# Exploring a nanobody interface with phosphopantetheine adenylyltransferase

The starting design is a 123-residue nanobody that lays its long CDR3 loop across phosphopantetheine adenylyltransferase from Dehalococcoides mccartyi, with support from CDR1, CDR2 and the framework. Every structure and outcome here is computed, and none has been tested experimentally.

Target sequence: MIAIYPGRFDPVTLGHLSVARRASGFCDRLIIAVFDNPAKPGLFTAAERVDLIKQSVKDLPNVEVHSFSGLMVNFARRMGVSLIIRGLRVGADFEREMEMYVMNRRLDEGIELCCLFSEPQYQYLSASLIKEVVMLGGDSSGLISEHVADALKNKLASA

Starting nanobody: EVKLVESGGGLVQPGGSLRLSCAASGGSFDVISEGWYRQTPGKQRDLVADIQADGGTDYGDSVKGRFTISRDNTKNTVYLQMNSLKPEDTAVYYCARIEVIDGEFHFSYIIYWGQGTQVTVSS

Folding the sequences together gives this model.
């Protein structure tokens, strides 16, 4: 079973990595797919985001990391994959994932969605919150990996 | 408001060609895909071709090698060149423009559809 775990990952968090590690345990291959939206650049470039994730998952031999632009269903088709993995943190996530699933099915009826519940300690974790915490000089330990924290500090210092 | 107007449909004999056009009014930097879908009565819309923001293209298996999608950014228009048409290509062809809403936890799509143009392939 091969699956895709798509997201922004700007940057990748321990919440994201928890979902990826758990999904990798029941897949033959997991593709972490970094969404590259040129119209809305992130704090990190897509290439930087891919690299940060690769460092985080280098101990997982069945995990690949790629970027994509355009439609997720077309990327999945190009990779020969029909299973999408997503995380659910709060009730609003369920509604959003259901809307996306309905839309993706209208574009490709072969697409399936598997959602993993977030572990409780990551329920309210977001990349946006982490950016604010680091920007204000706060402690990000337990939220992001050390190499991600270093990269984030460097990125915000040069801004 | 984004509006899509298809043109170029009609009746054609097997083996013939048609060129569909989709003119868009309204602009956005959030466009991630533009393309063509087709629908026969009682069935879902199937991908025919799309062209992505990075210039990549994708085609439905039944039209690969016969259809070509292209984009003219100066006219805000997407074209579908349909060659070697077969009776099974008969359908209503819809253009679609897909915009992304890139939110904090999710990205999501808004899909704009044209009104459709009939393509009929018969002797």
């Amino acid at each position: 079973m091969i699956a895709i775990y798509p997201g922004r990952f700007d940057p990748v968090t321990l919440g994201h990595l928890s979902v990826a590690r758990r999904a990798s345990g029941f897949c033959d291959r997991l593709i972490i797919a970094v969404f590259d939206n040129p119209a809305k650049p992130g704090l990190f470039t897509a290439a930087e985001r891919v690299d940060l994730i690769k460092q985080s998952v280098k101990d997982l031999p069945n995990v690949e990391v790629h970027s994509f632009s355009g439609l997720m269903v077309n990327f999945a088709r190009r990779m020969g994959v029909s299973l999408i993995i997503r995380g659910l943190r709060v009730g609003a996530d369920f509604e959003r994932e259901m809307e996306m699933y309905v839309m993706n099915r209208r574009l490709d009826e072969g697409i399936e969605l598997c959602c993993l519940f977030s572990e409780p300690q990551y329920q309210y974790l977001s990349a946006s919150l982490i950016k604010e915490v680091v920007m204000l000089g706060g402690d990000s330990s337990g939220l992001i990996s050390e190499h991600v924290a270093d990269a984030l500090k460097n990125k915000l210092a040069s801004a | 408001e984004v509006k899509l107007v298809e043109s170029g449909g009609g009746l054609v004999q097997p083996g013939g060609s048609l060129r569909l056009s989709c003119a868009a009014s309204g602009g956005s930097f959030d466009v991630i895909s533009e393309g063509w879908y087709r629908q026969t009565p009682g069935k879902q819309r199937d991908l025919v071709a799309d062209i992505q923001a990075d210039g990549g293209t994708d085609y439905g298996d039944s039209v690969k090698g016969r259809f070509t999608i292209s984009r003219d950014n100066t006219k805000n228009t997407v074209y579908l060149q349909m060659n070697s048409l077969k009776p099974e290509d008969t359908a209503v062809y819809y253009c679609a423009r897909i915009e992304v809403i890139d939110g904090e936890f999710h990205f999501s799509y808004i899909i704009y559809w044209g009104q459709g143009t009939q393509v009929t392939v018969s002797s």

Numbering runs sequentially along each chain, and residues are the nanobody's unless marked as the target's. CDR3 covers the target's hydrophobic Phe35, Leu71, Met100, Met103 and Leu107 and reaches its charged Arg8, Asp93, Arg96 and Glu97. CDR2 makes polar contacts with target Ser69, Asn74, Arg77 and Arg78. Each step modifies the baseline, the best design so far.

## Step 1: Gln52→Phe and Asp102→Glu

Gln52 hydrogen-bonds to target Arg78, while Asp102 salt-bridges target Arg8 and touches target Phe35, Asn37 and Lys40. What do an aromatic ring and a longer acid bring?

Result: Predicted binding is much stronger, and both replacements enter the baseline. Phe52 rests on target Ser69 and Gly70, while Glu102 keeps the old partners except target Lys40. Added packing or better reach may explain the gain.

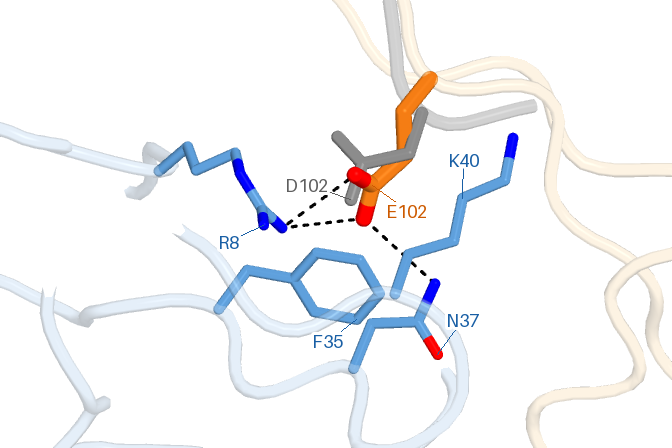
Asp102→Glu (old side chain gray, new orange) beside target Arg8, Phe35, Asn37 and Lys40 (blue). Each close-up shows one of several predicted models, with close polar atoms joined by dashes; some don't hold up in repeat predictions, and the text doesn't count them.

## Step 2: Asp58→Thr and Ile98→Tyr

Asp58 now pairs with target Arg78, and Ile98 lies against target Leu71. How do a neutral side chain and a bulkier one fare?

Result: Predicted affinity falls sharply, so the baseline stays. No reliable pose emerges, leaving lost charge pairing or crowding as guesses.

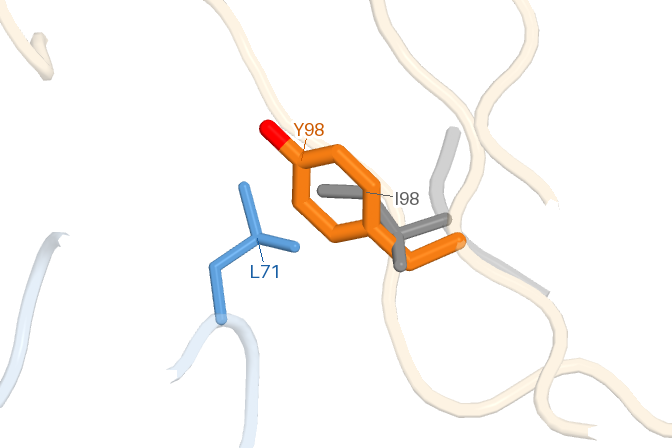
Ile98→Tyr beside target Leu71.

## Step 3: Asp54→Pro and Glu104→Asn

Asp54 touches target Pro38, near the like-charged target Asp36. Glu104 hydrogen-bonds to target Ala127 and Ser128. What if both acids go?

Result: The calculation disfavors the pair. Pro54 still meets target Pro38, but Asn104 only leans on target Ser126, perhaps too short to keep the hydrogen bonds.

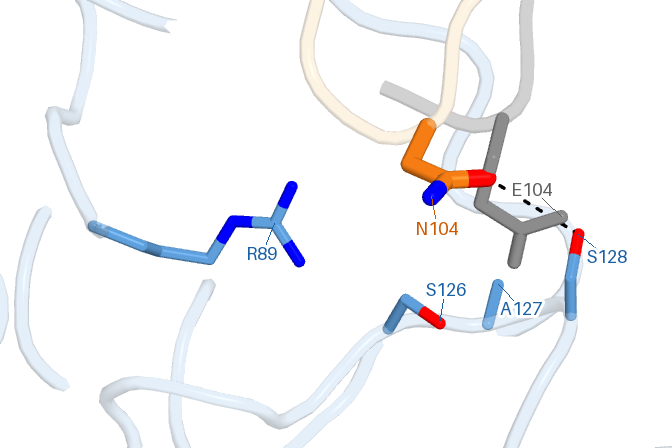
Glu104→Asn with target Ser126, Ala127 and Ser128.

## Step 4: Asp50→Tyr and Tyr109→Gln

Asp50 grazes target Asn74. Tyr109 nestles against target Leu71, Met100 and Met103 and hydrogen-bonds to the backbone of target Met72. What follows from adding one ring and removing another?

Result: The modelled interaction gets much weaker. Tyr50 gains no real contact. Gln109 bonds to the backbone of target Gly70 and Met72 but leaves target Met100 and Met103. Either an awkward Tyr50 or uncompensated loss of packing could be responsible.

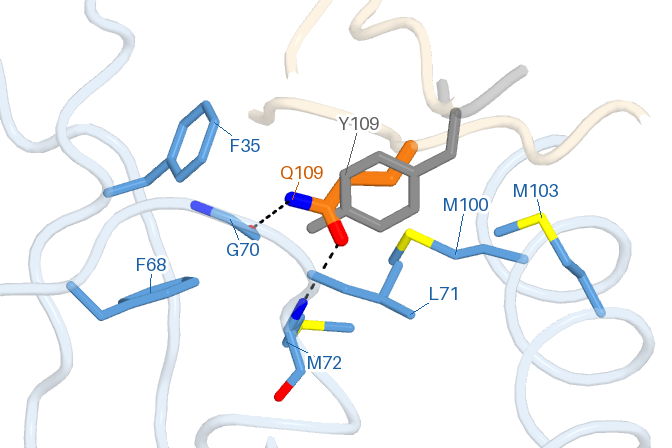
Tyr109→Gln with target Gly70, Leu71, Met72, Met100 and Met103.

## Step 5: Asp30→Glu, Asp58→Tyr and Tyr109→Ser

Asp30, in CDR1, salt-bridges target Lys40, as Asp58 does target Arg78. Tyr109 covers the target's hydrophobic patch around Leu71. How does resizing all three play out?

Result: Predicted binding is far weaker. Glu30 touches target Ala39 and Tyr58 target Arg78, but both salt bridges vanish, and Ser109 scarcely reaches the patch. These losses probably add up.

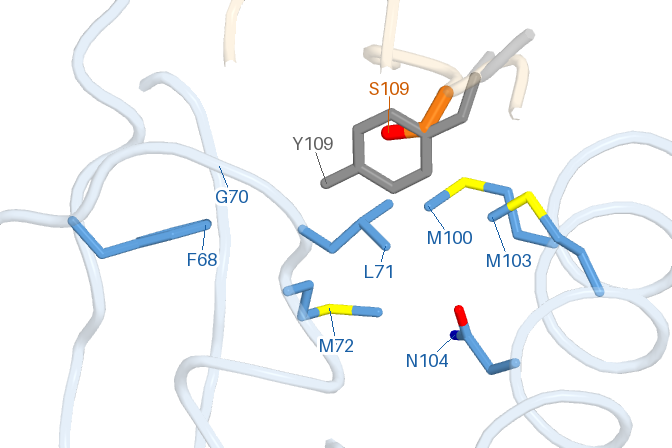
Tyr109→Ser with target Leu71, Met72, Met100 and Met103.

## Step 6: Asp30→Gly, Asp54→Ser and Tyr109→Asn

These positions contact target Lys40, Pro38 and the Leu71 patch, respectively. What do smaller, uncharged residues do?

Result: They are strongly disfavored by the calculation. The nanobody cannot be placed with confidence, so contacts offer no explanation.

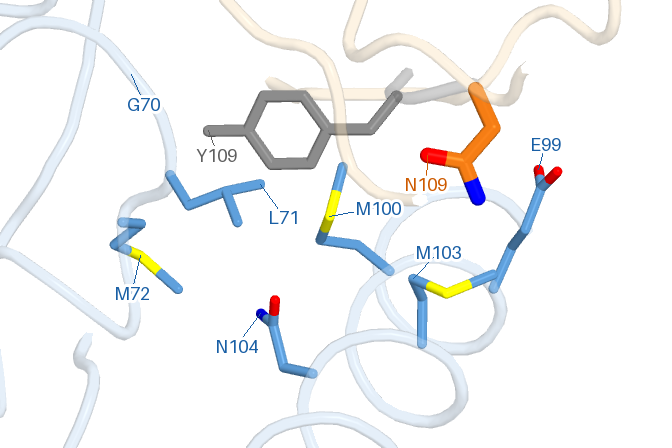
Tyr109→Asn with target Leu71, Met72, Met100 and Met103.

## Step 7: His106→Tyr and Tyr109→Trp

His106 sits against target Asp93, Arg96 and Glu97, hydrogen-bonding to the last, while Tyr109 bonds to target Met72. How are larger rings received?

Result: Predicted affinity falls steeply. Tyr106 retains only target Arg96, and Trp109 meets target Phe35, Phe68 and Met100. The extra bulk apparently cannot make up for the lost hydrogen bonds.

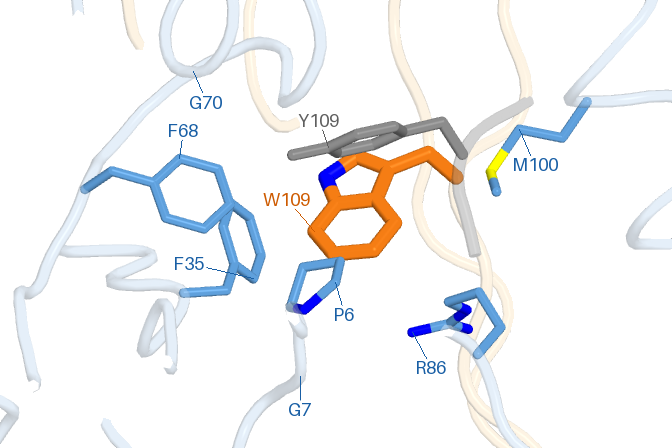
Tyr109→Trp near target Phe35, Phe68 and Met100, with the old binder overlaid on the new pose.

## Step 8: Asp54→Val, Asp58→Glu and Tyr109→Trp

Asp54 touches target Pro38, Asp58 target Arg78, and Tyr109 the target's Leu71 patch. How does tryptophan fare in this company?

Result: The modelled interaction gets weaker. Val54 and Glu58 keep those partners. Trp109 packs broadly, but leaves target Met103 and moves its hydrogen bond to target Gly70. The contacts do not clearly explain the decline.

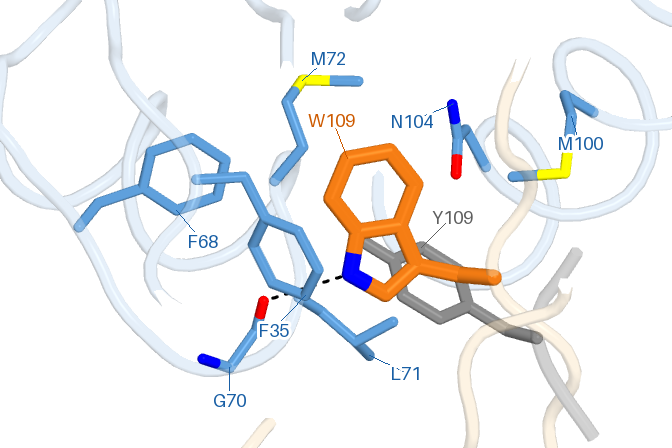
Tyr109→Trp with target Phe35, Phe68, Gly70, Leu71, Met72 and Met100.

## Step 9: Asp58→Glu and His106→Asn

Asp58 pairs with target Arg78, and His106 lies along target Asp93, Arg96 and Glu97. What comes of a longer acid and a small amide?

Result: Predicted binding is weaker. Glu58 preserves the salt bridge. Asn106 still bonds to target Glu97 but turns toward target Arg86 and Gly87, suggesting that the ring's packing against the helix was useful.

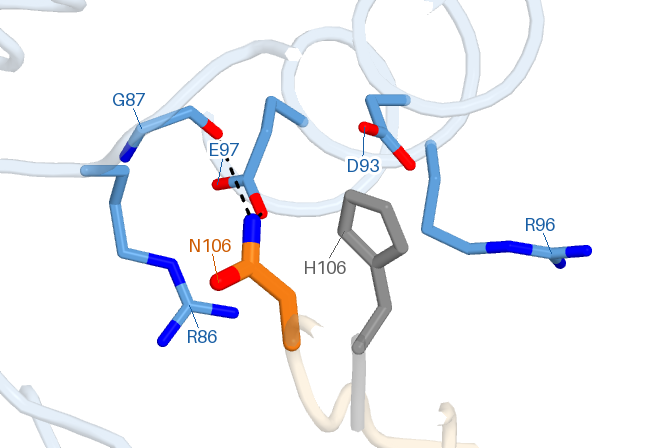
His106→Asn with target Arg86, Gly87, Asp93, Arg96 and Glu97.

## Step 10: Asp30→Ala, Phe52→Leu and Tyr109→Phe

Asp30 pairs with target Lys40, Phe52 covers target Ser69 and Gly70, and Tyr109 bonds to target Met72. What does trimming each one do?

Result: The calculation heavily disfavors this set and settles on no dependable pose. Alanine lacks the charge and Phe109 the hydroxyl for those polar contacts, which may contribute.

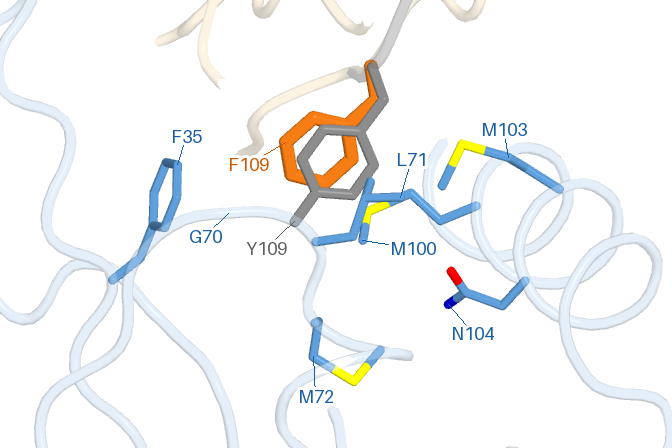
Tyr109→Phe with target Leu71, Met72, Met100 and Met103.

## Step 11: Asp54→Asn and Val100→Tyr

Asp54 rests on target Pro38 and Val100 on target Phe35. How do an amide and a large aromatic compare?

Result: Predicted affinity falls. Both contacts persist and Tyr100 also reaches target Lys40, but Glu102 loses its bond to target Asn37, and His106 leaves target Asp93. The ring may nudge CDR3 out of position.

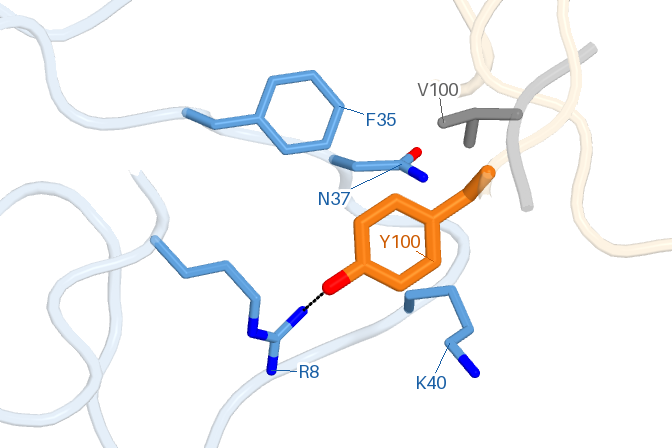
Val100→Tyr with target Arg8, Phe35, Asn37 and Lys40.

## Step 12: His106→Asn and Ile111→Leu

His106 meets target Asp93, Arg96 and Glu97, while Ile111 spans target Leu71, Met103 and Leu107. What happens when the amide comes with a change in branching?

Result: The modelled interaction gets far weaker. The pose shifts, Asn106 behaves as in step 9, and Leu111 holds only target Met103. The steeper decline suggests that isoleucine's shape matters.

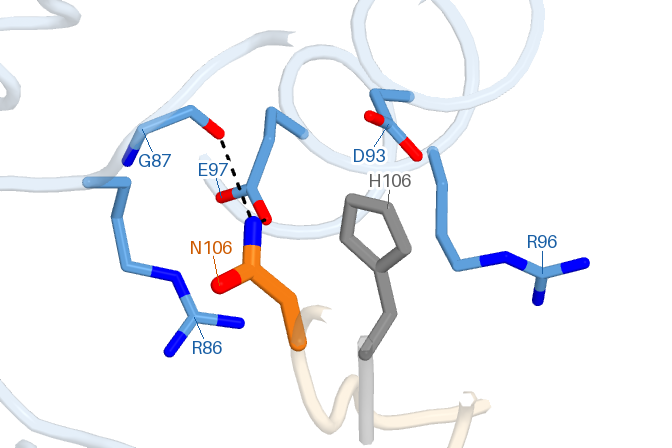
His106→Asn among target Arg86, Gly87, Asp93, Arg96 and Glu97.

## Step 13: Ile98→Leu and Phe107→Ile

Ile98 touches target Leu71, and Phe107 touches target Gly7 and Phe35. How do other hydrophobic shapes perform?

Result: Predicted binding is essentially unchanged, and the step 1 baseline remains. Leu98 meets target Gly70 and Leu71, and Ile107 keeps target Phe35. Nonpolar character may matter more here than exact shape.

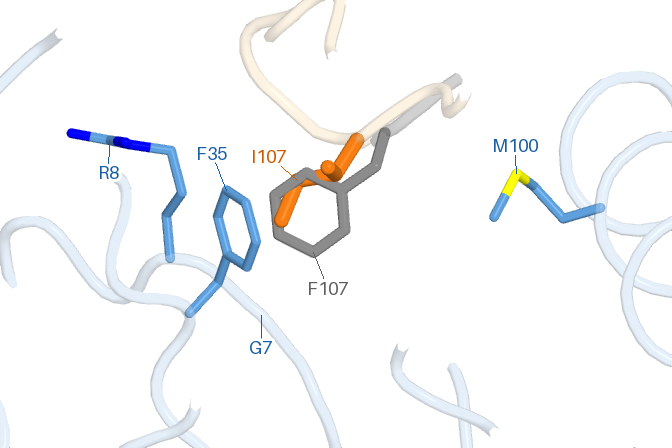
Phe107→Ile with target Gly7, Arg8, Phe35 and Met100.

## Step 14: Phe52→His and Glu102→His

Phe52 lies on target Ser69 and Gly70, while Glu102 engages target Arg8, Phe35 and Asn37. What does histidine offer at each site?

Result: Predicted affinity falls a long way. His52 keeps its packing and adds a hydrogen bond to target Ser69, but His102 finds no lasting partner. The missing salt bridge is the likelier cause.

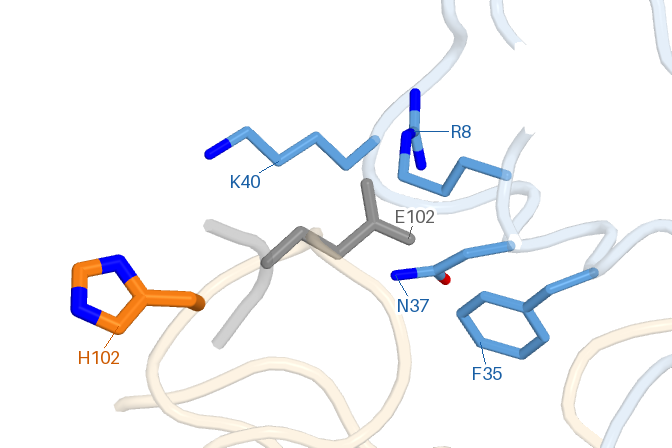
Glu102→His with target Arg8, Phe35, Asn37 and Lys40.

## Step 15: Glu102→Leu, Phe105→Glu and His106→Pro

Glu102 pairs with target Arg8, Phe105 contacts target Arg86 and Arg89, and His106 bonds to target Glu97. How does CDR3 respond to rewriting this stretch?

Result: Predicted binding is much weaker. Leu102 and Pro106 make no stable contact, and Glu105 merely brushes the target. Lost polar anchors and proline's constrained backbone may both contribute.

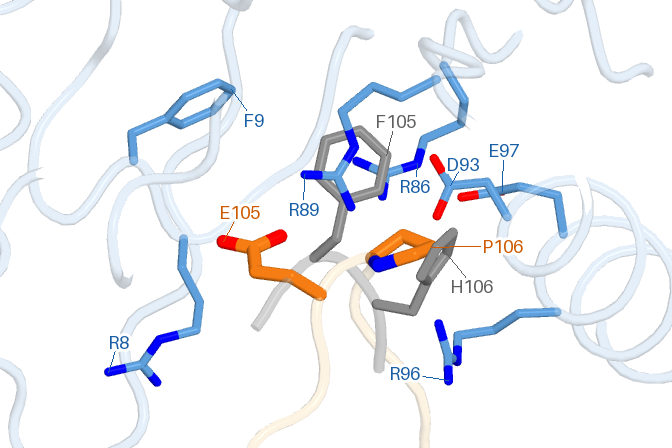
His106→Pro and Phe105→Glu with target Arg8, Arg86, Arg89, Arg96 and Glu97.

## Step 16: Asp30→Glu, Ser33→Ile and Asp54→Phe

Asp30 pairs with target Lys40, Ser33 skims target Gly70, and Asp54 touches target Pro38. What does more bulk in CDR1 and CDR2 do?

Result: The combination is strongly disfavored by the calculation. Crowding is possible, but the pose is too uncertain to tell.

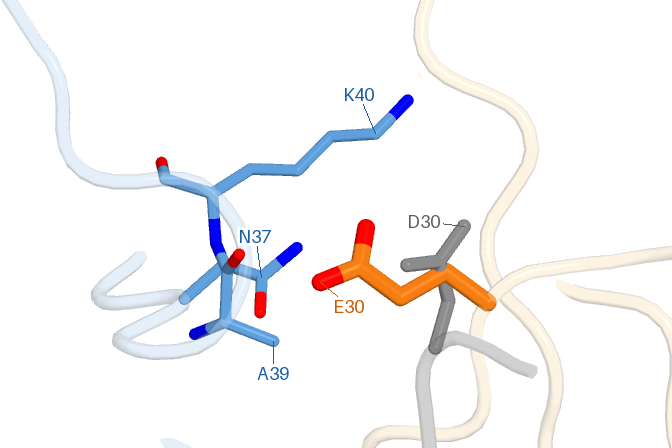
Asp30→Glu with target Asn37, Ala39 and Lys40.

## Step 17: Gly56→Arg, Ser108→Tyr and Tyr109→Gln

Gly56 has no consistent partner, Ser108 only grazes target Met100, and Tyr109 covers the target's Leu71 patch. What if two small residues grow while the ring becomes an amide?

Result: Predicted affinity rises, and all three replacements join the baseline. Arg56 salt-bridges target Asp36 and hydrogen-bonds to target Ser69. Tyr108 bonds to target Asp93 and lies against target Arg96 and Glu97. Gln109 repeats its step 4 contacts, so the different outcome probably reflects the accompanying replacements, though none is tested alone.

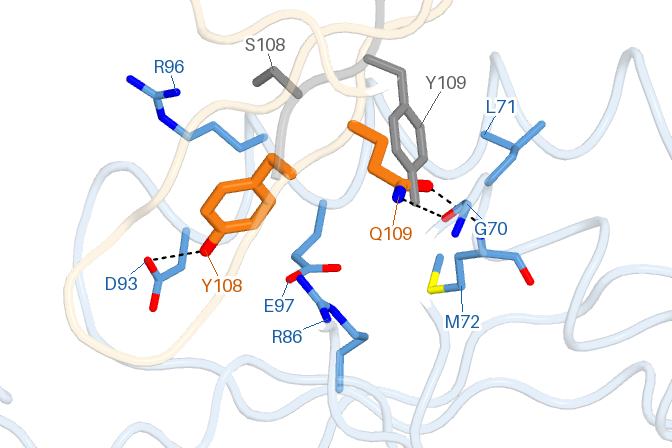
Tyr109→Gln and Ser108→Tyr with target Gly70, Leu71, Met72, Asp93, Arg96 and Glu97.

## The resulting design

The best design carries Gln52→Phe, Gly56→Arg, Asp102→Glu, Ser108→Tyr and Tyr109→Gln. Its interface is confidently modelled, and its predicted binding is far stronger than the starting design's.

Final nanobody: EVKLVESGGGLVQPGGSLRLSCAASGGSFDVISEGWYRQTPGKQRDLVADIFADGRTDYGDSVKGRFTISRDNTKNTVYLQMNSLKPEDTAVYYCARIEVIEGEFHFYQIIYWGQGTQVTVSS

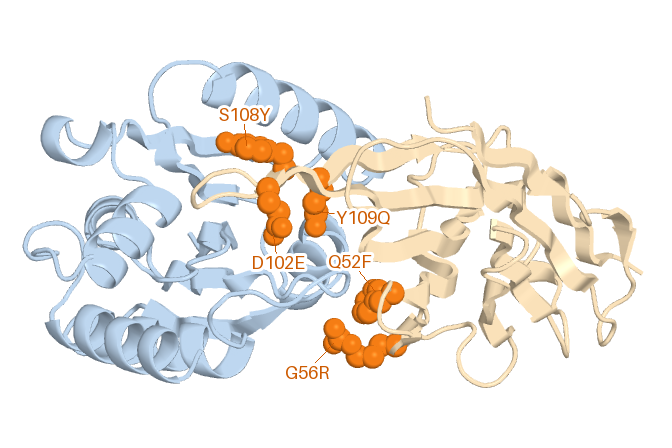
The final complex, with the target pale blue, the nanobody pale orange and side chains that differ from the start as orange spheres.

## What this target wants from a binder

Because replacements always come in groups, single-position preferences are inferences. The predictions favor a hydrophobic CDR3 center, with positions 98, 100, 107 and 111 covering target Phe35, Leu71 and Met103. Around it they favor complementary charges: Asp30, Asp58 and Glu102 facing target Lys40, Arg78 and Arg8, respectively, and Arg56 facing target Asp36.

They also favor rings at 52, against target Ser69 and Gly70, and at 108, against the target helix bearing Asp93 and Glu97. Glu104 supplies hydrogen bonds to target Ser128. Position 109 appears to suit a side chain that both touches target Leu71 and bonds to the backbone of target Met72, as tyrosine and glutamine do.

The predictions disfavor combinations that remove the acids at 30, 58, 102 or 104, put tyrosine at 50, 98 or 100, replace His106 or Ile111, or shrink position 109 to serine or asparagine.